The target is PhoH-like protein, possibly a single domain of it, and the binder is a 63-residue minibinder.

Target sequence: MRFDNDKEINLKNNKERDRFYKKMSEEQKLFFHSIKGNIFTFCEAVAGTGKSHVSVAAMVDMLANGEIDKIVYIQKASERYLEHGFLPGGIEEKTEALWTPFYDAMLTLGYFPETVSRMVQQGIIQLTTDSTLRGINLENAGVILDECESMDTETLKLIFTRCHDSCHVVMIGDIKQKDNRGRNDYFVAYGDYLANSKLGNKCYLTKNYRGKFSQLAEDFGG

Starting binder sequence: DRAREVIERLMRSDLSVSLAEIWVKILIRGNEENRAKAVRILKEYSKSGDKPDVVKALLAVVE

Predicted starting complex, target first:
């Protein structure tokens, strides 16, 4: 029955989503509930902390409860993806790799590939980059800006000014991975400005869940 | 069984080979048990001849 109805997507009664929530750390639960309770959440998070998983979990929960109609996942496009354009035999592979954190989060929450693909095809999920802002629906939307430390302030402002009060916006950045070009020095200040308002909140994810090697690699330089 | 469910859904779907590879990489990342299961399941599909180009590409990822 379920796979015979291509138009129906069932997000409710998901044991994997409930299990993931129960296993969240205190930091992760604060982040999860900040996303649901505020128009804007700024999270400083390092690699391996579950930042994408928690943010996607919050958005899927709101989507399942009818609090939002759409999830928009915005990733920083690498200059290599844009520079190469459409490479023979490889362009889809490079573009799709940008969405790996989102796909990984969805699988962890118990949502399988064809369900996610159908949600994308139906416009319930929009996977896009900071260089492609066309077609963004910014009403009743959960908006995830991942890897914000690489986005310039003009791009961030353009996105944020398109968000109606019905949105739930998450800005995630790793301050240790700042771009040396100087323009990204302002992303923390902008995030803090919005987070310190009545419409926002600031969160942190500090504990690495990937393991000993990942933690050692992350500790370099700091 | 997550490994079997993911692979069966991929085989029923119209997903591109490149997207299917990404999902299988996610399935097996840091999980040797899922990797071993994926190898076994994909070899079953190889014997049946179903979507042989997809099966070959996915076996290359997991082996």
């Amino acid at each position: 029955m379920r796979f015979d109805n291509d138009k129906e997507i069932n997000l409710k009664n998901n044991k994997e989503r409930d299990r993931f929530y129960k296993k969240m750390s205190e930091e992760q639960k604060l982040f999860f509930h900040s996303i649901k309770g505020n128009i804007f959440t700024f999270c400083e998070a390092v690699a391996g902390t579950g930042k994408s998983h928690v943010s996607v979990a919050a958005m899927v929960d709101m989507l399942a409860n009818g609090e939002i109609d759409k999830i928009v996942y915005i990733q920083k496009a690498s200059e290599r993806y844009l520079e190469h354009g459409f490479l023979p035999g490889g362009i889809e592979e490079k573009t799709e790799a940008l969405w790996t954190p989102f796909y990984d989060a969805m699988l962890t929450l118990g949502y399988f590939p064809e369900t996610v693909s159908r949600m994308v095809q139906q416009g319930i999920i929009q996977l896009t980059t900071d260089s492609t802002l066309r077609g963004i629906n910014l009403e009743n939307a959960g908006v995830i800006l991942d890897e914000c430390e690489s986005m310039d302030t003009e791009t961030l402002k353009l996105i944020f000014t398109r968000c109606h009060d019905s949105c739930h916006v998450v800005m995630i950045g790793d301050i240790k991975q700042k771009d040396n070009r100087g323009r990204n020095d302002y992303f923390v200040a902008y995030g803090d400005y919005l987070a310190n308002s009545k419409l926002g909140n600031k969160c942190y994810l500090t504990k690495n869940y990937r393991g000993k090697f990942s933690q050692l690699a992350e500790d370099f330089g700091g | 069984d997550r490994a079997r469910e993911v692979i069966e859904r991929l085989m029923r779907s119209d997903l591109s080979v490149s997207l299917a590879e990404i999902w299988v990489k996610i399935l097996i990342r840091g999980n040797e048990e899922n990797r071993a299961k994926a190898v076994r399941i994909l070899k079953e599909y190889s014997k049946s001849g179903d979507k042989p180009d997809v099966v070959k590409a996915l076996l290359a990822v997991v082996e």

Every structure and every effect on binding described here is a computed estimate from a structure prediction model; nothing was measured, so the outcomes are best read as reasonable guesses.

## Trial 1: R9->K

The first change was made to the starting design, which served as the reference. R9 lies on the binder's first helix, and R9->K swapped one positively charged side chain for another, shorter one. The model could not place the starting design on the target with any confidence, so no contacts can be assigned to R9 at this stage.

The R9->K variant was predicted to lose affinity for the target, and the starting design remained the reference. The variant had no reliable placement either, so K9 cannot be credited with or blamed for any particular contact. Positive charge was kept, which suggests that charge alone was not the whole story, but the contacts do not explain the result.

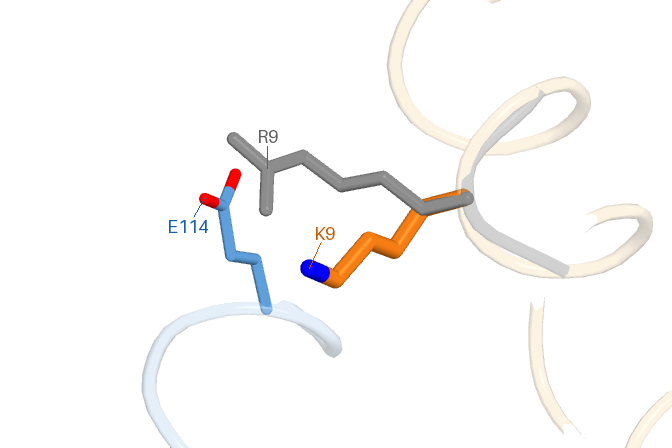
Close-up of R9->K, with the old binder laid onto the new pose; the old side chain is gray, the new one orange and target residue E114 blue. Each close-up shows one of several predicted models, with close polar atoms joined by dashes; the text goes by what most predictions agree on, which may be fewer bonds.

## Trial 2: G30->R

This change was also made to the starting design. G30 sits on the binder's second helix and has no side chain to offer a partner. As before, the reference lacked a trustworthy pose, so its contacts at this position are unknown. G30->R introduced a long, positively charged side chain.

Predicted outcome of G30->R: it stabilizes the complex with the target. The variant became the new reference, and it now had a confident pose. In that pose R30 formed a salt bridge with the target's D104, hydrogen bonded to the backbone of that same residue and to T108, and lay against L107. The likely reason is charge: an arginine can pair with the acidic D104, whereas a glycine has nothing to pair with.

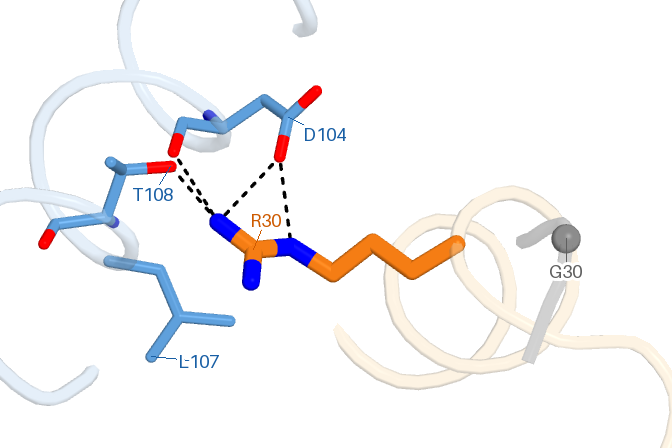
Close-up of G30->R with target residues D104, L107 and T108.

## Trial 3: W23->V

The reference now carried R30. W23, on the binder's second helix, was packed against four target residues: Y103, L107, P113 and V116. W23->V replaced this large aromatic side chain with a small aliphatic one.

Under W23->V, binding to the target was predicted to be far worse, and the reference stayed as it was. The confident pose disappeared, so no contacts can be listed for V23. Valine is still hydrophobic, so the probable loss is the broad aromatic surface that had covered Y103 and P113.

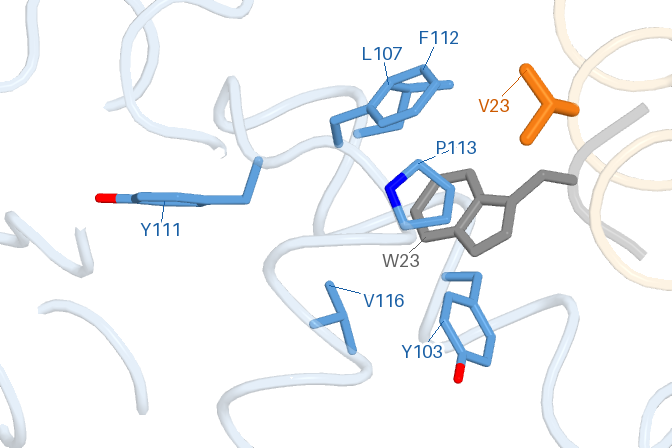
Close-up of W23->V with target residues Y103, L107, Y111, F112, P113 and V116.

## Trial 4: I22->K

I22 is the neighbor of W23 on the second helix. In the reference its aliphatic side chain rested against the target's E96 and Y103. I22->K put a long, positively charged side chain in its place.

The I22->K variant was predicted to lose a great deal of affinity for the target, and it was not carried forward. The model no longer found a dependable pose, so any contacts of K22 are unknown. An acidic residue, E96, was nearby, yet its presence did not rescue the variant. A plausible reading is that this position is too enclosed by the target to take a charged side chain cheaply.

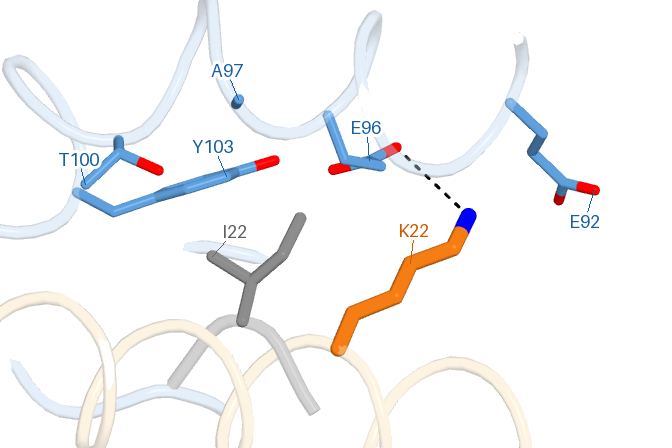
Close-up of I22->K with target residues E92, E96, A97, T100 and Y103.

## Trial 5: K25->R + K37->T

Two changes were made together. K25 is on the second helix and K37 on the third, and neither held a lasting contact with the target in the reference. K25->R kept the positive charge, while K37->T exchanged a charged side chain for a small polar one.

Predicted outcome of K25->R + K37->T: the pair stabilizes the complex with the target, and both changes were carried into the new reference. Neither R25 nor T37 gained a lasting contact, however, so the contacts do not explain the improvement. Because the two were never tried separately, the gain cannot be assigned to one or the other.

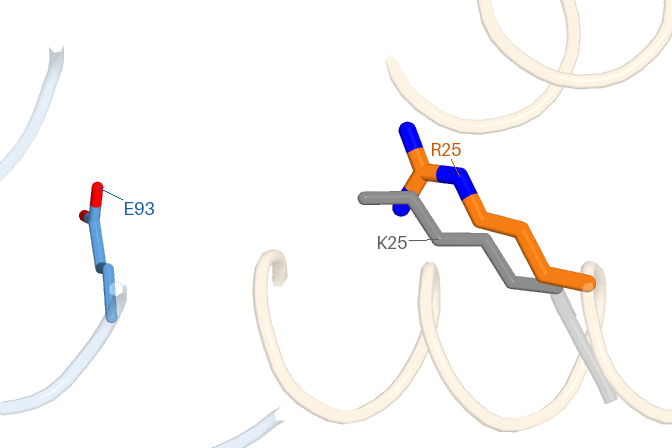
Close-up of K25->R with target residue E93.

## Trial 6: W23->Y

This trial returned to position 23, now in the reference carrying R25, R30 and T37. W23 still packed against the target's Y103, L107, P113 and V116. W23->Y kept an aromatic ring but made it smaller and added a hydroxyl group.

Under W23->Y, binding to the target was predicted to be better, and the variant became the reference. Y23 kept its packing on Y103 and P113 but gave up L107 and V116, while the neighboring I22 gained a contact with T100. Fewer contacts at position 23 did not mean weaker predicted binding. Together with the valine result, this suggests that an aromatic ring matters here more than the full bulk of tryptophan.

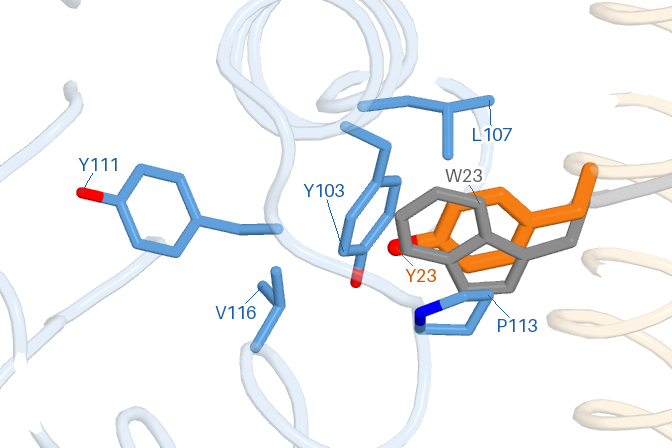
Close-up of W23->Y with target residues Y103, L107, Y111, P113 and V116.

## Trial 7: I22->R

In the reference with Y23, I22 packed against the target's E96, A97 and T100. I22->R tested the other long, positively charged side chain at this second-helix position.

The I22->R variant was predicted to lose a great deal of affinity for the target, and the reference was kept. As with lysine, the confident pose vanished and no contacts could be assigned to R22. The two results agree: positive charge seems poorly suited to a spot lined by A97 and T100, even with E96 beside it.

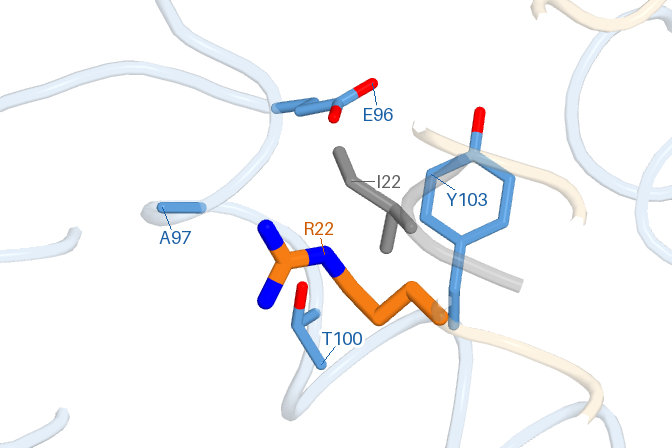
Close-up of I22->R with target residues E96, A97, T100 and Y103.

## Trial 8: E21->V

E21 is also on the second helix, but it made no lasting contact with the target. E21->V removed its negative charge and left a small hydrophobic side chain.

Predicted outcome of E21->V: it leaves the complex with the target about unchanged, so the reference was retained. V21 made no lasting contact either. That fits a position whose side chain has little to do with the target.

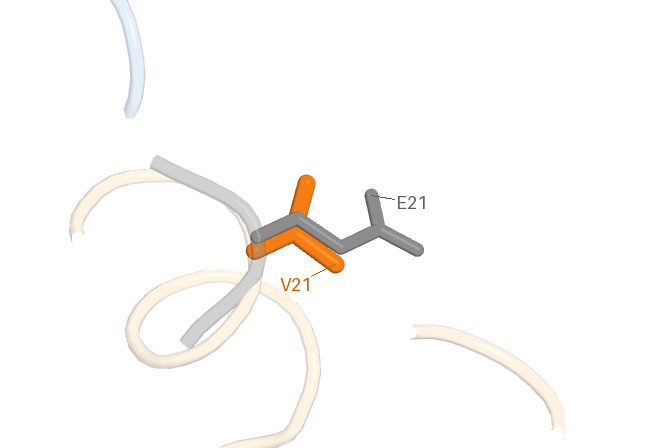
Close-up of E21->V, with no target residue near enough to be drawn.

## Trial 9: R30->A

This trial tested the arginine introduced earlier on the second helix. In the reference, R30 still formed its salt bridge with D104, its hydrogen bonds to the D104 backbone and to T108, and its packing on L107. R30->A cut the side chain back to a single methyl group.

Under R30->A, binding to the target was predicted to be worse, and R30 was kept. A30 had no lasting contact with the target. Elsewhere on the binder, R2 came to rest on F112, while V6 lost its contact with L107. The likeliest cause is the loss of the charged and polar partnership with D104 and T108, in keeping with the gain seen when glycine was replaced.

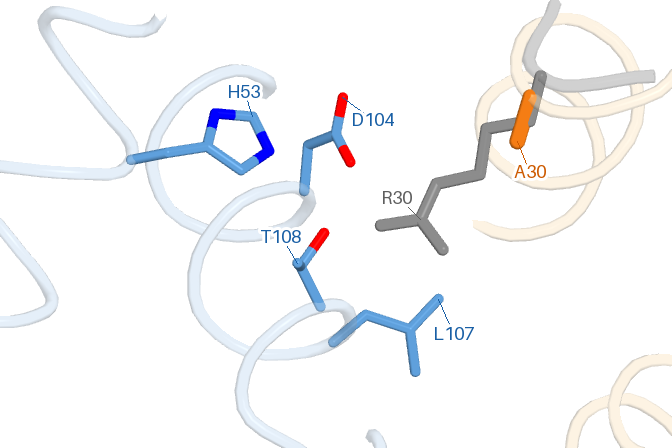
Close-up of R30->A with target residues H53, D104, L107 and T108.

## Trial 10: I22->V

Position 22 was tried once more, with I22 still lying against the target's E96, A97 and T100. I22->V kept the side chain aliphatic and branched, but slightly smaller.

The I22->V variant was predicted to gain affinity for the target, and it became the new reference. V22 touched the same three residues as before, so the contact list does not account for the gain. A slightly better fit for the smaller side chain is possible. The clearer point is that an uncharged, aliphatic side chain was tolerated where lysine and arginine were not.

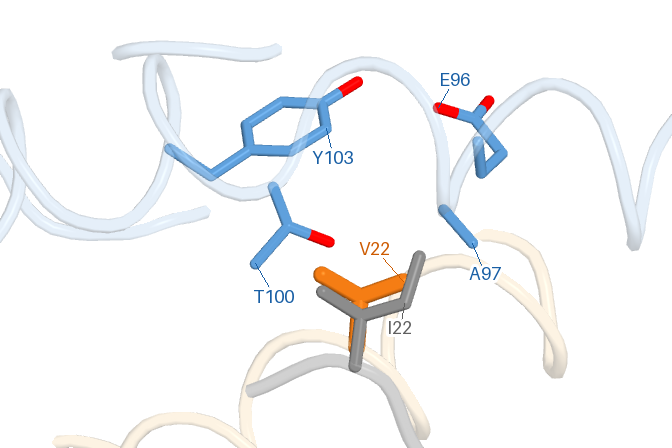
Close-up of I22->V with target residues E96, A97, T100 and Y103.

## Trial 11: E21->K

E21 remained without a lasting target contact in the reference carrying V22. E21->K reversed its charge from negative to positive.

Predicted outcome of E21->K: it leaves the complex with the target about unchanged, and the reference was kept. Yet the contacts did shift. K21 packed against the target's E93 and formed a salt bridge with it, and the binder's R25 also paired with E93, while V6 lost its contact with P113. The new charge pairs may have been worth little at an exposed site, or offset by the loss at V6.

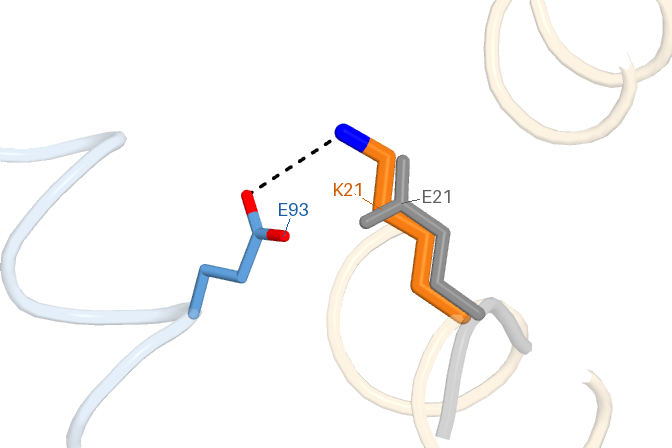
Close-up of E21->K with target residue E93.

## Trial 12: D50->F

D50 is in a loop of the binder and had no lasting contact with the target. D50->F replaced a small acidic side chain with a large aromatic one.

Under D50->F, binding to the target was predicted to be about unaffected, and the reference did not change. F50 made no lasting contact. At the distant R2, a salt bridge with the target's E16 gave way to a hydrogen bond to the backbone of L107. Position 50 is probably too far from the target for its chemistry to matter much.

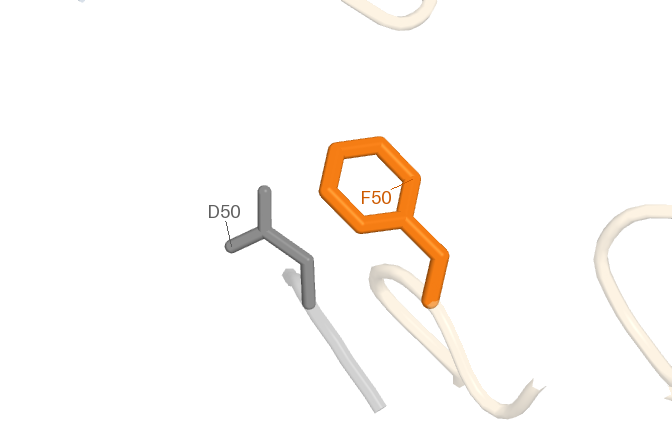
Close-up of D50->F, with no target residue near enough to be drawn.

## Trial 13: D1->S

D1 begins the binder chain, in a loop ahead of the first helix, and had no lasting target contact. D1->S replaced its negative charge with a small, neutral polar side chain.

The D1->S variant was predicted to keep about the same affinity as the reference, which stayed in place. S1 also made no lasting contact, and V6 lost its packing on P113. Removing the charge seems to have mattered little because the target was not using it.

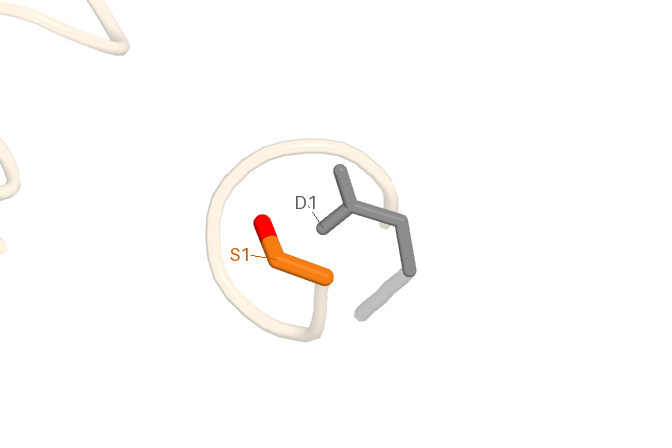
Close-up of D1->S, with no target residue near enough to be drawn.

## Trial 14: I26->K

I26 sits on the second helix, between V22 and R30. In the reference it packed against the target's T100, Y103 and D104. I26->K replaced this aliphatic side chain with a long, positively charged one.

Predicted outcome of I26->K: it strongly destabilizes the complex with the target, and I26 was kept. No confident pose remained from which to read K26's contacts. D104 might have seemed a natural partner for a lysine, but the likely cost was losing hydrophobic packing at the center of this helix's contact face.

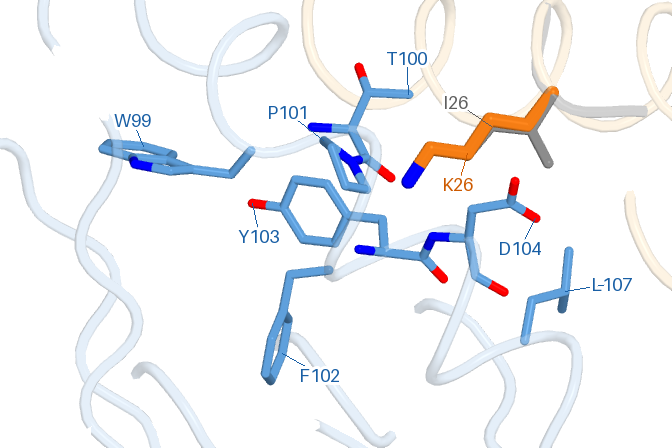
Close-up of I26->K, with the variant laid onto the earlier design's pose, and target residues W99, T100, P101, F102, Y103, D104 and L107.

## Trial 15: K56->R

K56 lies on the fourth helix and made no lasting contact with the target. K56->R retained the positive charge on a differently shaped side chain.

Under K56->R, binding to the target was predicted to be about unaffected, and the reference stood. R56 made no lasting contact. R2 again exchanged its salt bridge with E16 for a hydrogen bond to the backbone of L107. A change that preserves charge away from the target would be expected to do little.

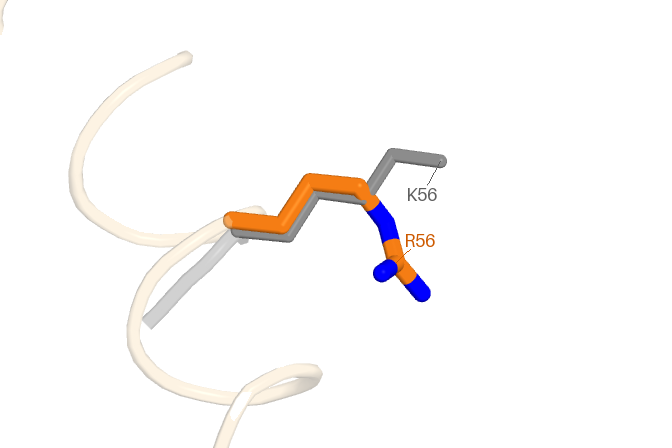
Close-up of K56->R, with no target residue near enough to be drawn.

## The final design and what this target wants

The best design was the one reached with I22->V. It carries V22, Y23, R25, R30 and T37, and it was predicted to bind far better than the starting design, with a confident interface.

Final binder sequence: DRAREVIERLMRSDLSVSLAEVYVRILIRRNEENRATAVRILKEYSKSGDKPDVVKALLAVVE

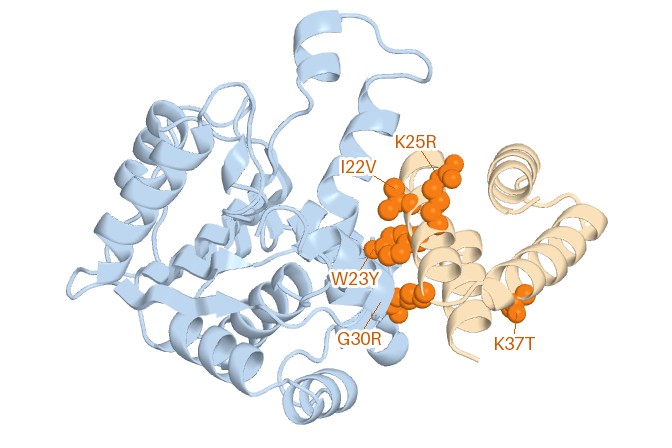
The whole final complex, with the target pale blue, the binder pale orange and the side chains that differ from the start shown as orange spheres.

The predictions favor a binder whose second helix carries most of the interface, lying along the target's helix from E93 to T108. Position 22 wants a compact aliphatic side chain against E96, A97 and T100; valine was favored over isoleucine, and both lysine and arginine were predicted to be very costly. Position 23 wants an aromatic ring on Y103 and P113, with tyrosine favored over tryptophan and valine a poor substitute. Position 26 wants to stay hydrophobic against T100 and Y103, since lysine there was strongly disfavored. At position 30 arginine is favored, because it can reach D104 and T108; glycine and alanine both fared worse.

The first helix adds a second patch. V6 packs on F112 and P113, L10 on P113, and R9 pairs with E114. Arginine was favored over lysine at position 9, though that comparison was made before any confident pose existed. R2 pairs with E16 but lies close to the like-charged R19, and its contacts shifted between variants, so it looks less dependable.

The main thing to avoid is a positive charge at positions 22 and 26, even though acidic target residues sit nearby. Positions 1, 21, 50 and 56 appear tolerant of the few changes tried, and a new salt bridge to E93 from position 21 brought no clear predicted gain. R25 and T37 are worth keeping as a pair, but which of them helps remains unresolved.